Biochemist: The target is a phage tail terminator protein from Bacillota: MLLDDVFEWIKSLDIQFDNYYIGVLDSKKQKSLGVYNLKRAALPIIALGGLKNTSYNIKRISLLIHWNKASDESESKAIELFEILMKAKPKKIGIYDINFIGMLTNGPVDVGRDDNGICEYVIEFEIYYKKQGG

The starting minibinder is: QEMLLDDFLGLSYDDQVEAIKKLGAEGFLRVVKQIKNKEDRRNFLRQLYFIVKDEDPEAVRILREVWRESFRN

Modelled complex:
Amino acid sequence: MLLDDVFEWIKSLDIQFDNYYIGVLDSKKQKSLGVYNLKRAALPIIALGGLKNTSYNIKRISLLIHWNKASDESESKAIELFEILMKAKPKKIGIYDINFIGMLTNGPVDVGRDDNGICEYVIEFEIYYKKQGG
Amino acid sequence: QEMLLDDFLGLSYDDQVEAIKKLGAEGFLRVVKQIKNKEDRRNFLRQLYFIVKDEDPEAVRILREVWRESFRN
């Protein structure tokens, strides 16, 4: 599963951002969402039987909500996105059949303001999807 | 009935819900306890609850019982 597959799915959600980015976000633009590969080198939290099982793969994602200078509006937007992801059960992302989406954070994580005073939140999650071509 | 966590995660959404109901609270508790970290276990159960809460009252009841039992010492 490519980051671009996840990016297109995120854009399809019932939530509106003005700007969407993969990997690099323009810090001068407000109301923005950045979609990134999760950079932490961590084992999958749920798959404890080992990554050697052959029925599914895992895509690990970090979202950066880069909203505006108003802390209440920014927190509200981050919560709105988190709630949508908590309820999400897409059957497919790109060509891949989805088995489970697991949140790695217990809510949006407040990561402070950037150099332009724009409030930022992070949401981290995993996508469990069926292996292709068995 | 025994199910490995990795087998559960290899099921579709619909088959996961049916597995929860087939296993019942006792059987699904054994699947969930394969997640050793208690916070990860909470997050897993909370996610499943949000998937089913408006769709399957029996699965909701089972997940609530599993939640209560999963953190009892």

Where do they meet?

Structural biologist: Binder helices 1, 2 and 4 cover a site built from target strands (Tyr56, Asn99, Phe100, Ile101, Tyr128), a helix (Met86, Lys87) and loops (Ile45, Ile46, Lys89, Asn106). All structures and outcomes here are computed predictions, not experimental measurements.

Biochemist: What does Gly10His + Tyr13Gln do to the binder?

Structural biologist: It scores below the starting design, our parent, and cannot be placed reliably. Gly10 sits at the edge of target Ser55, Tyr56 and Asn99, while Tyr13 rests against target Lys89 and Asn99. Crowding at 10 or losing the ring at 13 could be responsible.

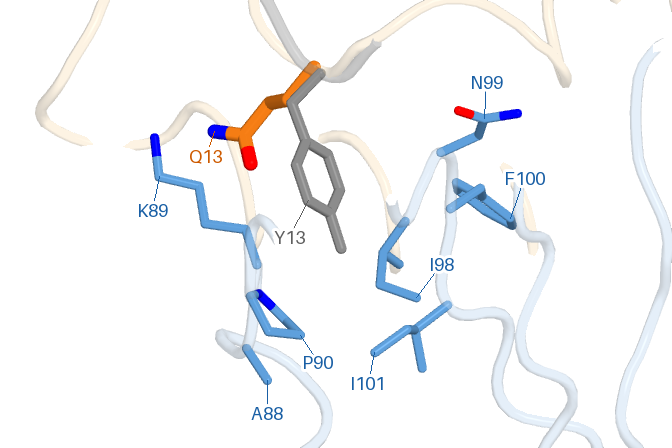
Tyr13Gln overlaid on the parent's pose near target Lys89 and Asn99, with the old side chain gray, the new one orange and target residues blue. Dashes in these pictures mark polar contacts in a single prediction; the discussion ignores those that don't recur across predictions.

Biochemist: And Glu55Pro?

Structural biologist: Predicted binding weakens, again with an uncertain pose. Glu55, in a binder loop, forms a salt bridge with target Lys89. Proline removes the charge and may also distort the loop.

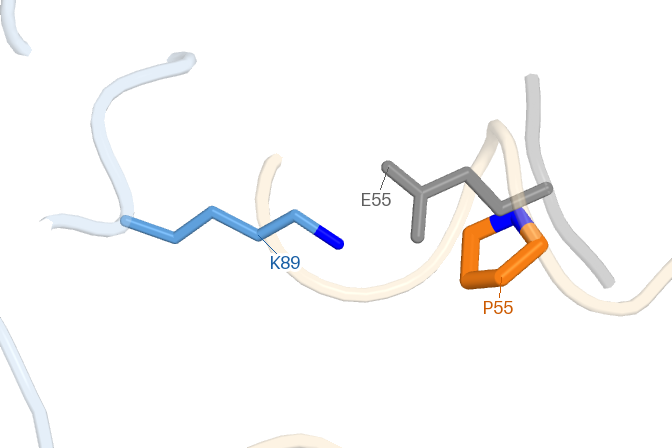
Glu55Pro overlaid on the parent's pose beside target Lys89.

Biochemist: What about Asp40Met, in helix 4?

Structural biologist: The modelled interaction gets stronger, making this the new parent. Asp40 lies against target Ile45, whereas methionine reaches target Leu104. A flexible, nonpolar chain probably suits these greasy neighbours better than a carboxylate, even though binder Leu9 and Phe44 lose touch with target Ile46.

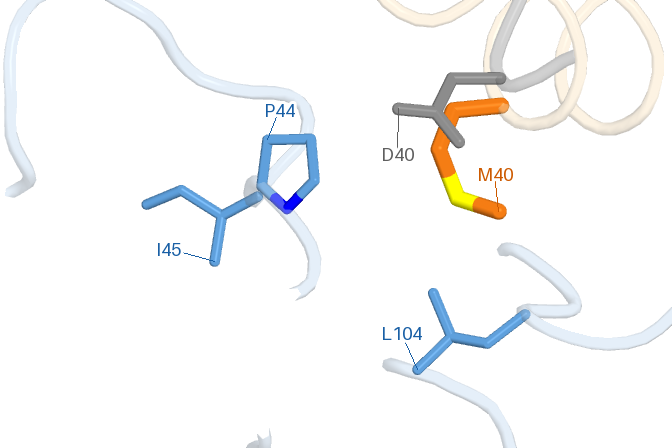
Asp40Met with target Pro44, Ile45 and Leu104.

Biochemist: How does Leu5Phe + Met40Trp fare?

Structural biologist: It scores far below the parent. In helix 1, Phe5 keeps target Ile46 and adds target Leu48; Trp40 keeps target Leu104 and adds Ile45. But binder Gln47 stops packing against target Ile101, and binder Leu48 leaves target Phe100. The extra bulk may pry the centre apart, though neither mutation is isolated.

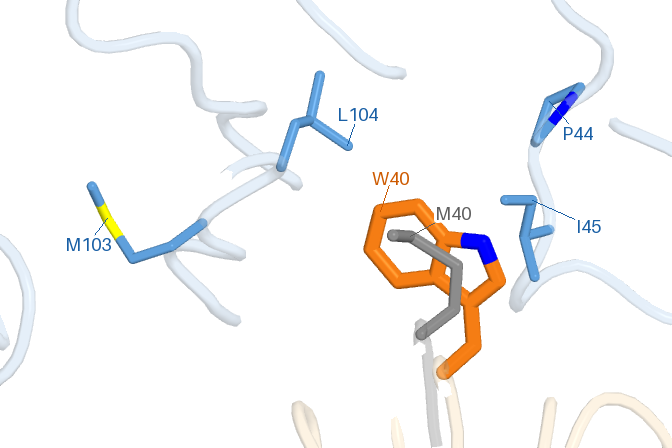
Met40Trp with target Ile45, Met103 and Leu104.

Biochemist: And Asp6Pro + Asn43Leu?

Structural biologist: This variant is predicted to bind more tightly and becomes the parent. Pro6 trades aspartate's contact with target Thr54 for Ile46, and hydrogen-bonds to target Tyr56 through its backbone. Leu43 gives up a hydrogen bond to the target's Met103 backbone but nestles among Met86, Met103 and Asn106. Binder Ile51 gains a backbone bond to target Lys89, while binder Glu39 and Gln47 lose contacts. Nonpolar packing may explain the gain, but the credit cannot be divided.

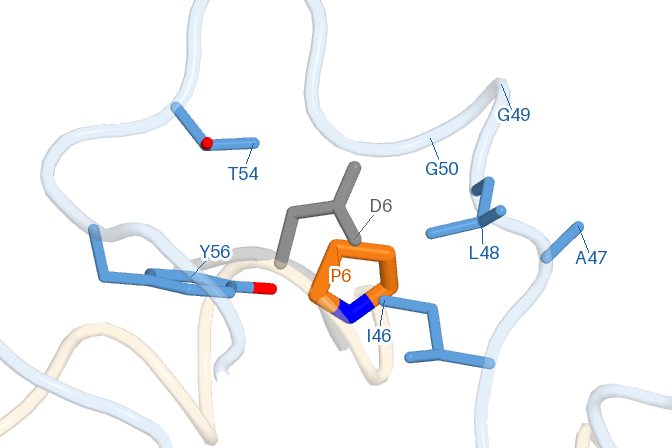
Asp6Pro with target Ile46, Thr54 and Tyr56.

Biochemist: What happens with Leu9Asn?

Structural biologist: Predicted binding is much weaker, and no dependable pose emerges. From helix 1, Leu9 fits against the rings of target Tyr56, Phe100 and Tyr128, its backbone bonded to target Asn99. A polar amide is probably a poor match for that aromatic cluster.

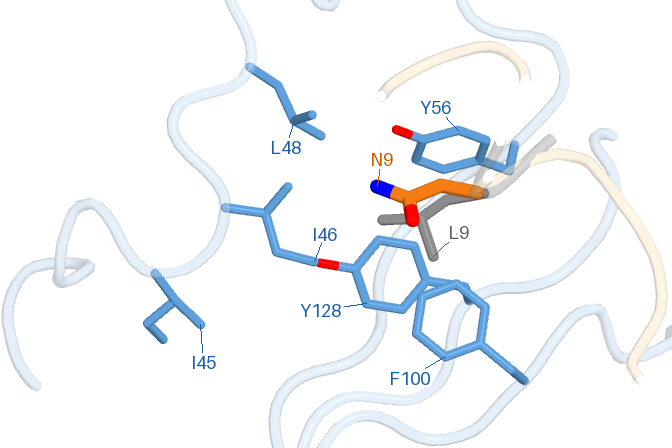
Leu9Asn with target Tyr56, Phe100 and Tyr128.

Biochemist: And Tyr13Asn, in helix 2?

Structural biologist: The modelled interaction weakens. Tyrosine spans target Lys89, Asn99 and Phe100, while the shorter asparagine only grazes Lys89 and Asn99. The ring's broad surface seems to matter.

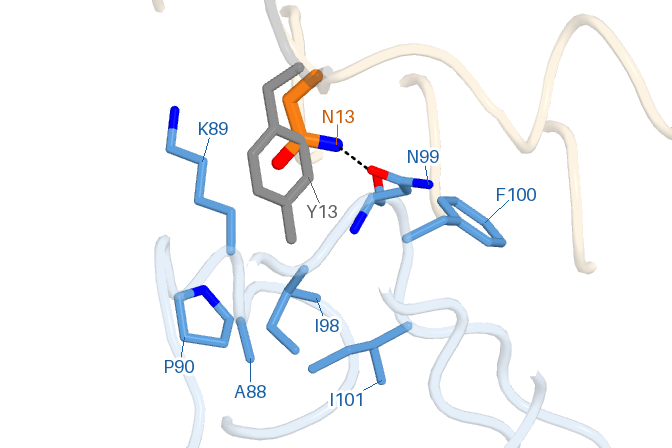
Tyr13Asn with target Lys89, Asn99 and Phe100.

Biochemist: What does Arg46Trp do?

Structural biologist: It is predicted to impair binding severely. Both side chains touch target Met86, but tryptophan drops arginine's hydrogen bond to target Asn106. Binder Pro6 and Ile51 also lose their backbone bonds, and binder Leu48 leaves target Phe100, suggesting that the rigid ring shifts the whole binder.

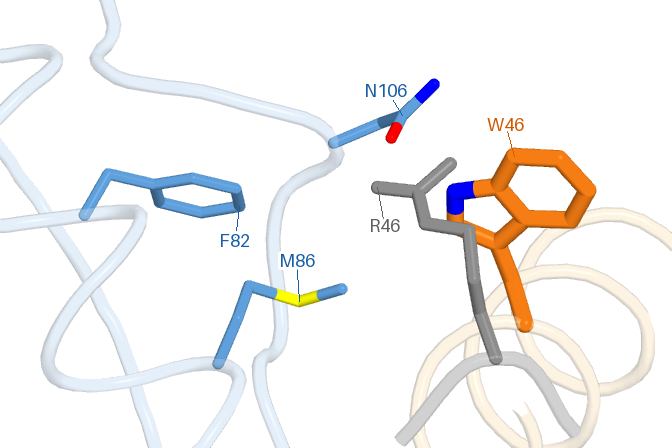
Arg46Trp with target Phe82, Met86 and Asn106.

Biochemist: How about Met40Arg + Phe50Leu?

Structural biologist: It scores level with the parent, which stays. The new arginine leaves target Leu104 and approaches the target's own Arg40, a like charge. Leu50, in helix 4, retains phenylalanine's contacts with target Met86 and Lys87. Binder Gln47 gains target Phe100, but binder Pro6, Leu48 and Ile51 lose contacts. Why this costs so little is unclear.

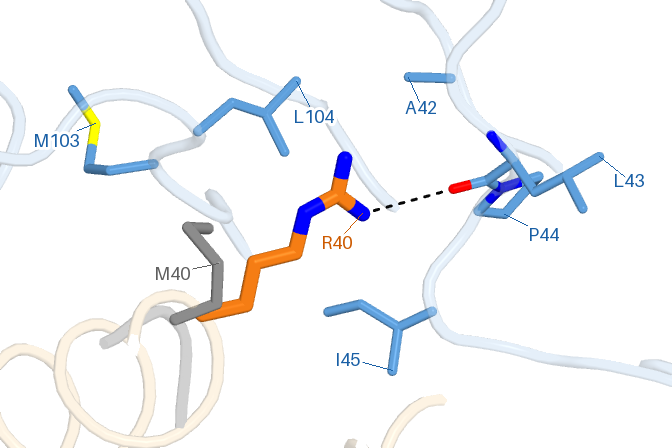
Met40Arg with target Ile45, Met103 and Leu104.

Biochemist: And Leu48Asn, also in helix 4?

Structural biologist: It is predicted to bind more weakly. Leucine leans on target Phe100, which asparagine hardly reaches. Binder Gln47 picks up that ring and binder Glu39 bonds to target Asn106, but apparently neither replaces the hydrophobic contact.

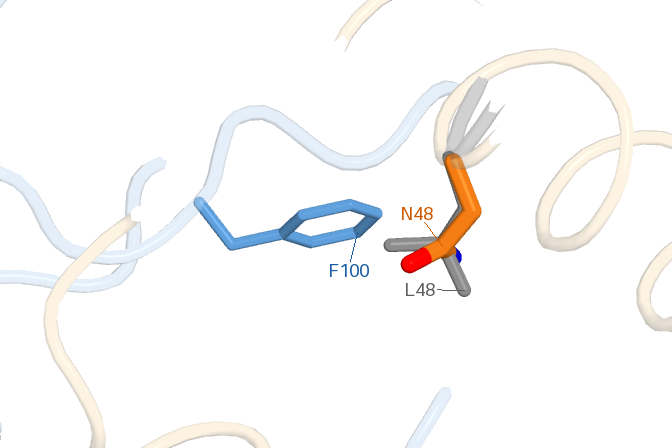
Leu48Asn beside target Phe100.

Biochemist: What about Leu43Tyr + Gln47Phe?

Structural biologist: The score falls far below the parent's, and the binder's placement is uncertain. Both original residues touch target Met86 and Met103, and Gln47 hydrogen-bonds to the target backbone at Ile101 and Met103. Phenylalanine cannot make those bonds, and the paired rings may be too bulky.

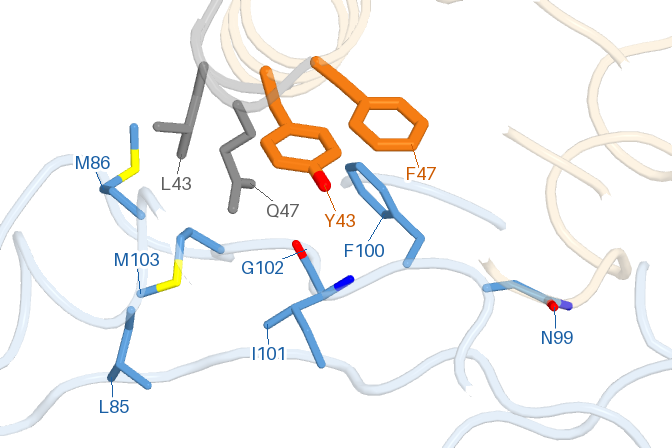
Leu43Tyr + Gln47Phe overlaid on the parent's pose near target Met86, Ile101 and Met103.

Biochemist: And Gln47Lys?

Structural biologist: Predicted binding improves, and this becomes the parent. Lysine exchanges glutamine's hydrogen bonds for bonds to the target backbone at Leu85, Met86 and Ala88, while its hydrocarbon stem runs along target Met86, Phe100 and Ile101. Carbonyls at a helix end plausibly welcome the positive charge. Meanwhile, binder Leu43 shifts from the methionines to target Leu104, and binder Ile51 loses its backbone bond.

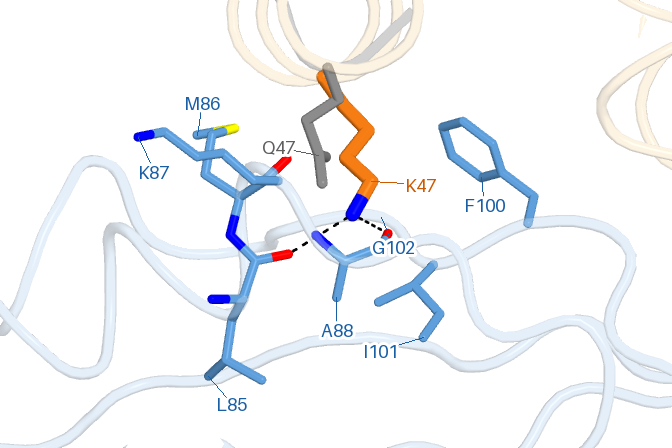
Gln47Lys with target Leu85, Met86, Ala88 and Phe100.

Biochemist: What does Leu5Lys + Gly10Ala give?

Structural biologist: A weaker modelled interaction. Leu5 touches target Ile46, whereas lysine finds no lasting partner. Ala10 makes firmer contact with target Tyr56 than glycine does, but binder Pro6 loses its bond to that tyrosine and binder Met40 leaves target Leu104. Either mutation could be responsible.

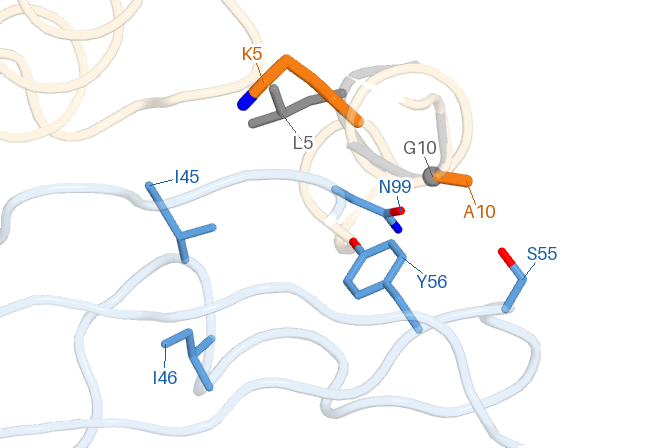
Leu5Lys + Gly10Ala with target Ile46, Tyr56 and Asn99.

Biochemist: And Leu9His + Phe50Lys?

Structural biologist: This scores below the parent. His9 keeps target Tyr56, Tyr128 and the backbone bond to Asn99, but loses Ile46 and Phe100. Lys50 keeps target Met86, leaves Lys87 and, along with binder Arg46, forms a salt bridge to target Glu83. Binder Leu5, Pro6 and Phe44 lose contacts too. The result fits a preference for leucine at 9, though Lys50 may contribute.

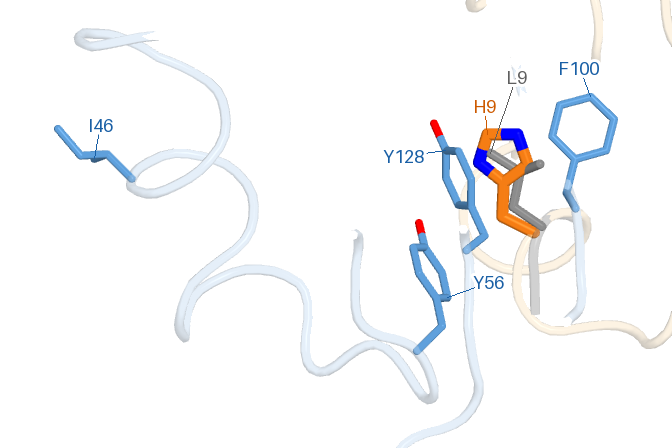
Leu9His with target Ile46, Tyr56, Phe100 and Tyr128.

Biochemist: How does Ile51Asn fare?

Structural biologist: It is predicted to bind more tightly and takes over as parent. Asn51, in helix 4, keeps isoleucine's contact with target Lys89 and adds a backbone hydrogen bond to it. Binder Tyr13 leaves target Phe100 for Ile98 and bonds to the target's Pro90 backbone, while binder Leu43 loses target Leu104 and binder Lys47 its bond to target Leu85. The gain may come from a better fit along this loop.

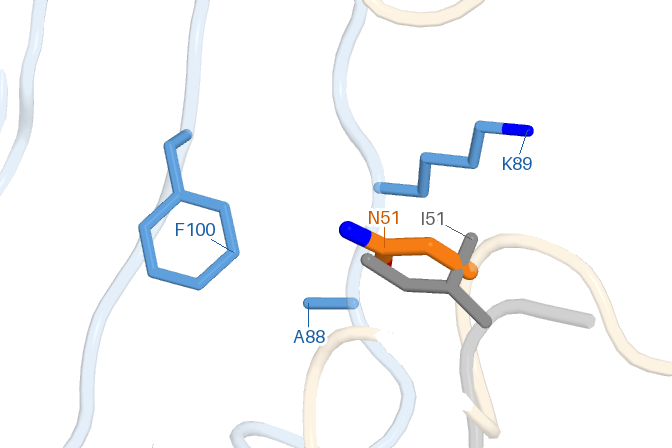
Ile51Asn with target Ala88, Lys89 and Phe100.

Biochemist: And Gln1Gly + Phe50Tyr?

Structural biologist: Predicted binding is essentially unchanged, so the parent stays. Neither residue at the binder's N-terminus holds onto the target, and Tyr50 meets target Met86 and Lys87 just as phenylalanine does.

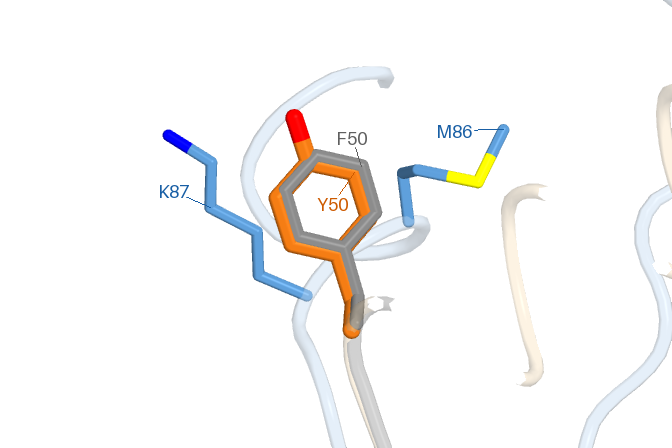
Phe50Tyr with target Met86 and Lys87.

Biochemist: What about Pro6Asp + Phe50Tyr?

Structural biologist: It scores about the same, and the parent is kept. Tyr50 again preserves phenylalanine's contacts. In place of proline's backbone bond to target Tyr56, aspartate touches and hydrogen-bonds to that tyrosine and bonds to the target's Asn53 backbone. Either residue seems acceptable at 6.

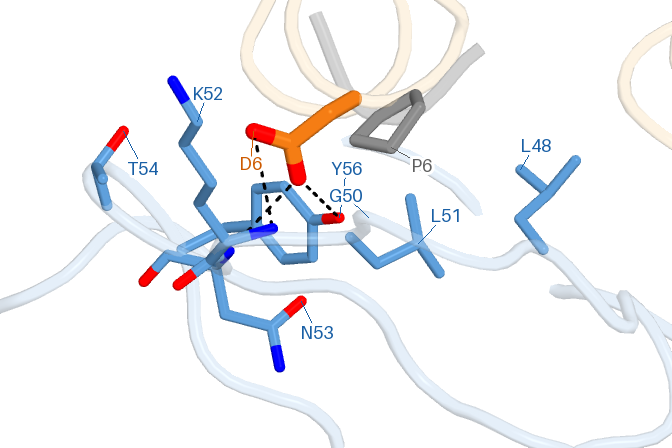
Pro6Asp with target Asn53, Thr54 and Tyr56.

Biochemist: Which design comes out best?

Structural biologist: The one carrying Asp6Pro + Asp40Met + Asn43Leu + Gln47Lys + Ile51Asn. It scores far above the start, with a confidently predicted interface: QEMLLPDFLGLSYDDQVEAIKKLGAEGFLRVVKQIKNKEMRRLFLRKLYFNVKDEDPEAVRILREVWRESFRN

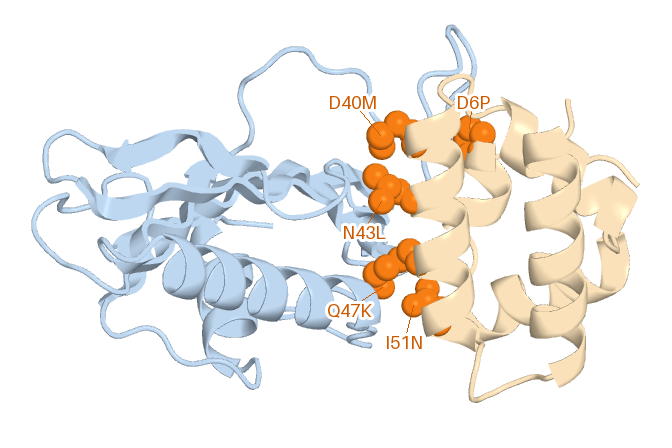
The final complex, with the target pale blue, the binder pale orange and side chains that differ from the start as orange spheres.

Biochemist: So what does this target want from a binder?

Structural biologist: The predictions favor hydrophobic cover for target Phe100 and its neighbours: leucine at binder positions 9 and 48, and the broad ring of Tyr13. Binder Phe44 also touches Phe100 but is never varied. Along helix 4, they favor Lys47 reaching the target backbone at Met86 and Ala88, slender Arg46 beside target Met86, and Asn51 at target Lys89, which also pairs with binder Glu55. Methionine beats aspartate at 40, near target Leu104. Binder Leu5 and Leu43 look useful, though neither is changed alone.

Position 6 appears to accept proline or aspartate, and position 50 phenylalanine, tyrosine or perhaps leucine. The predictions argue against asparagine at 9, 13 or 48, proline at 55, tryptophan at 46, and paired aromatic replacements at 5 and 40 or at 43 and 47.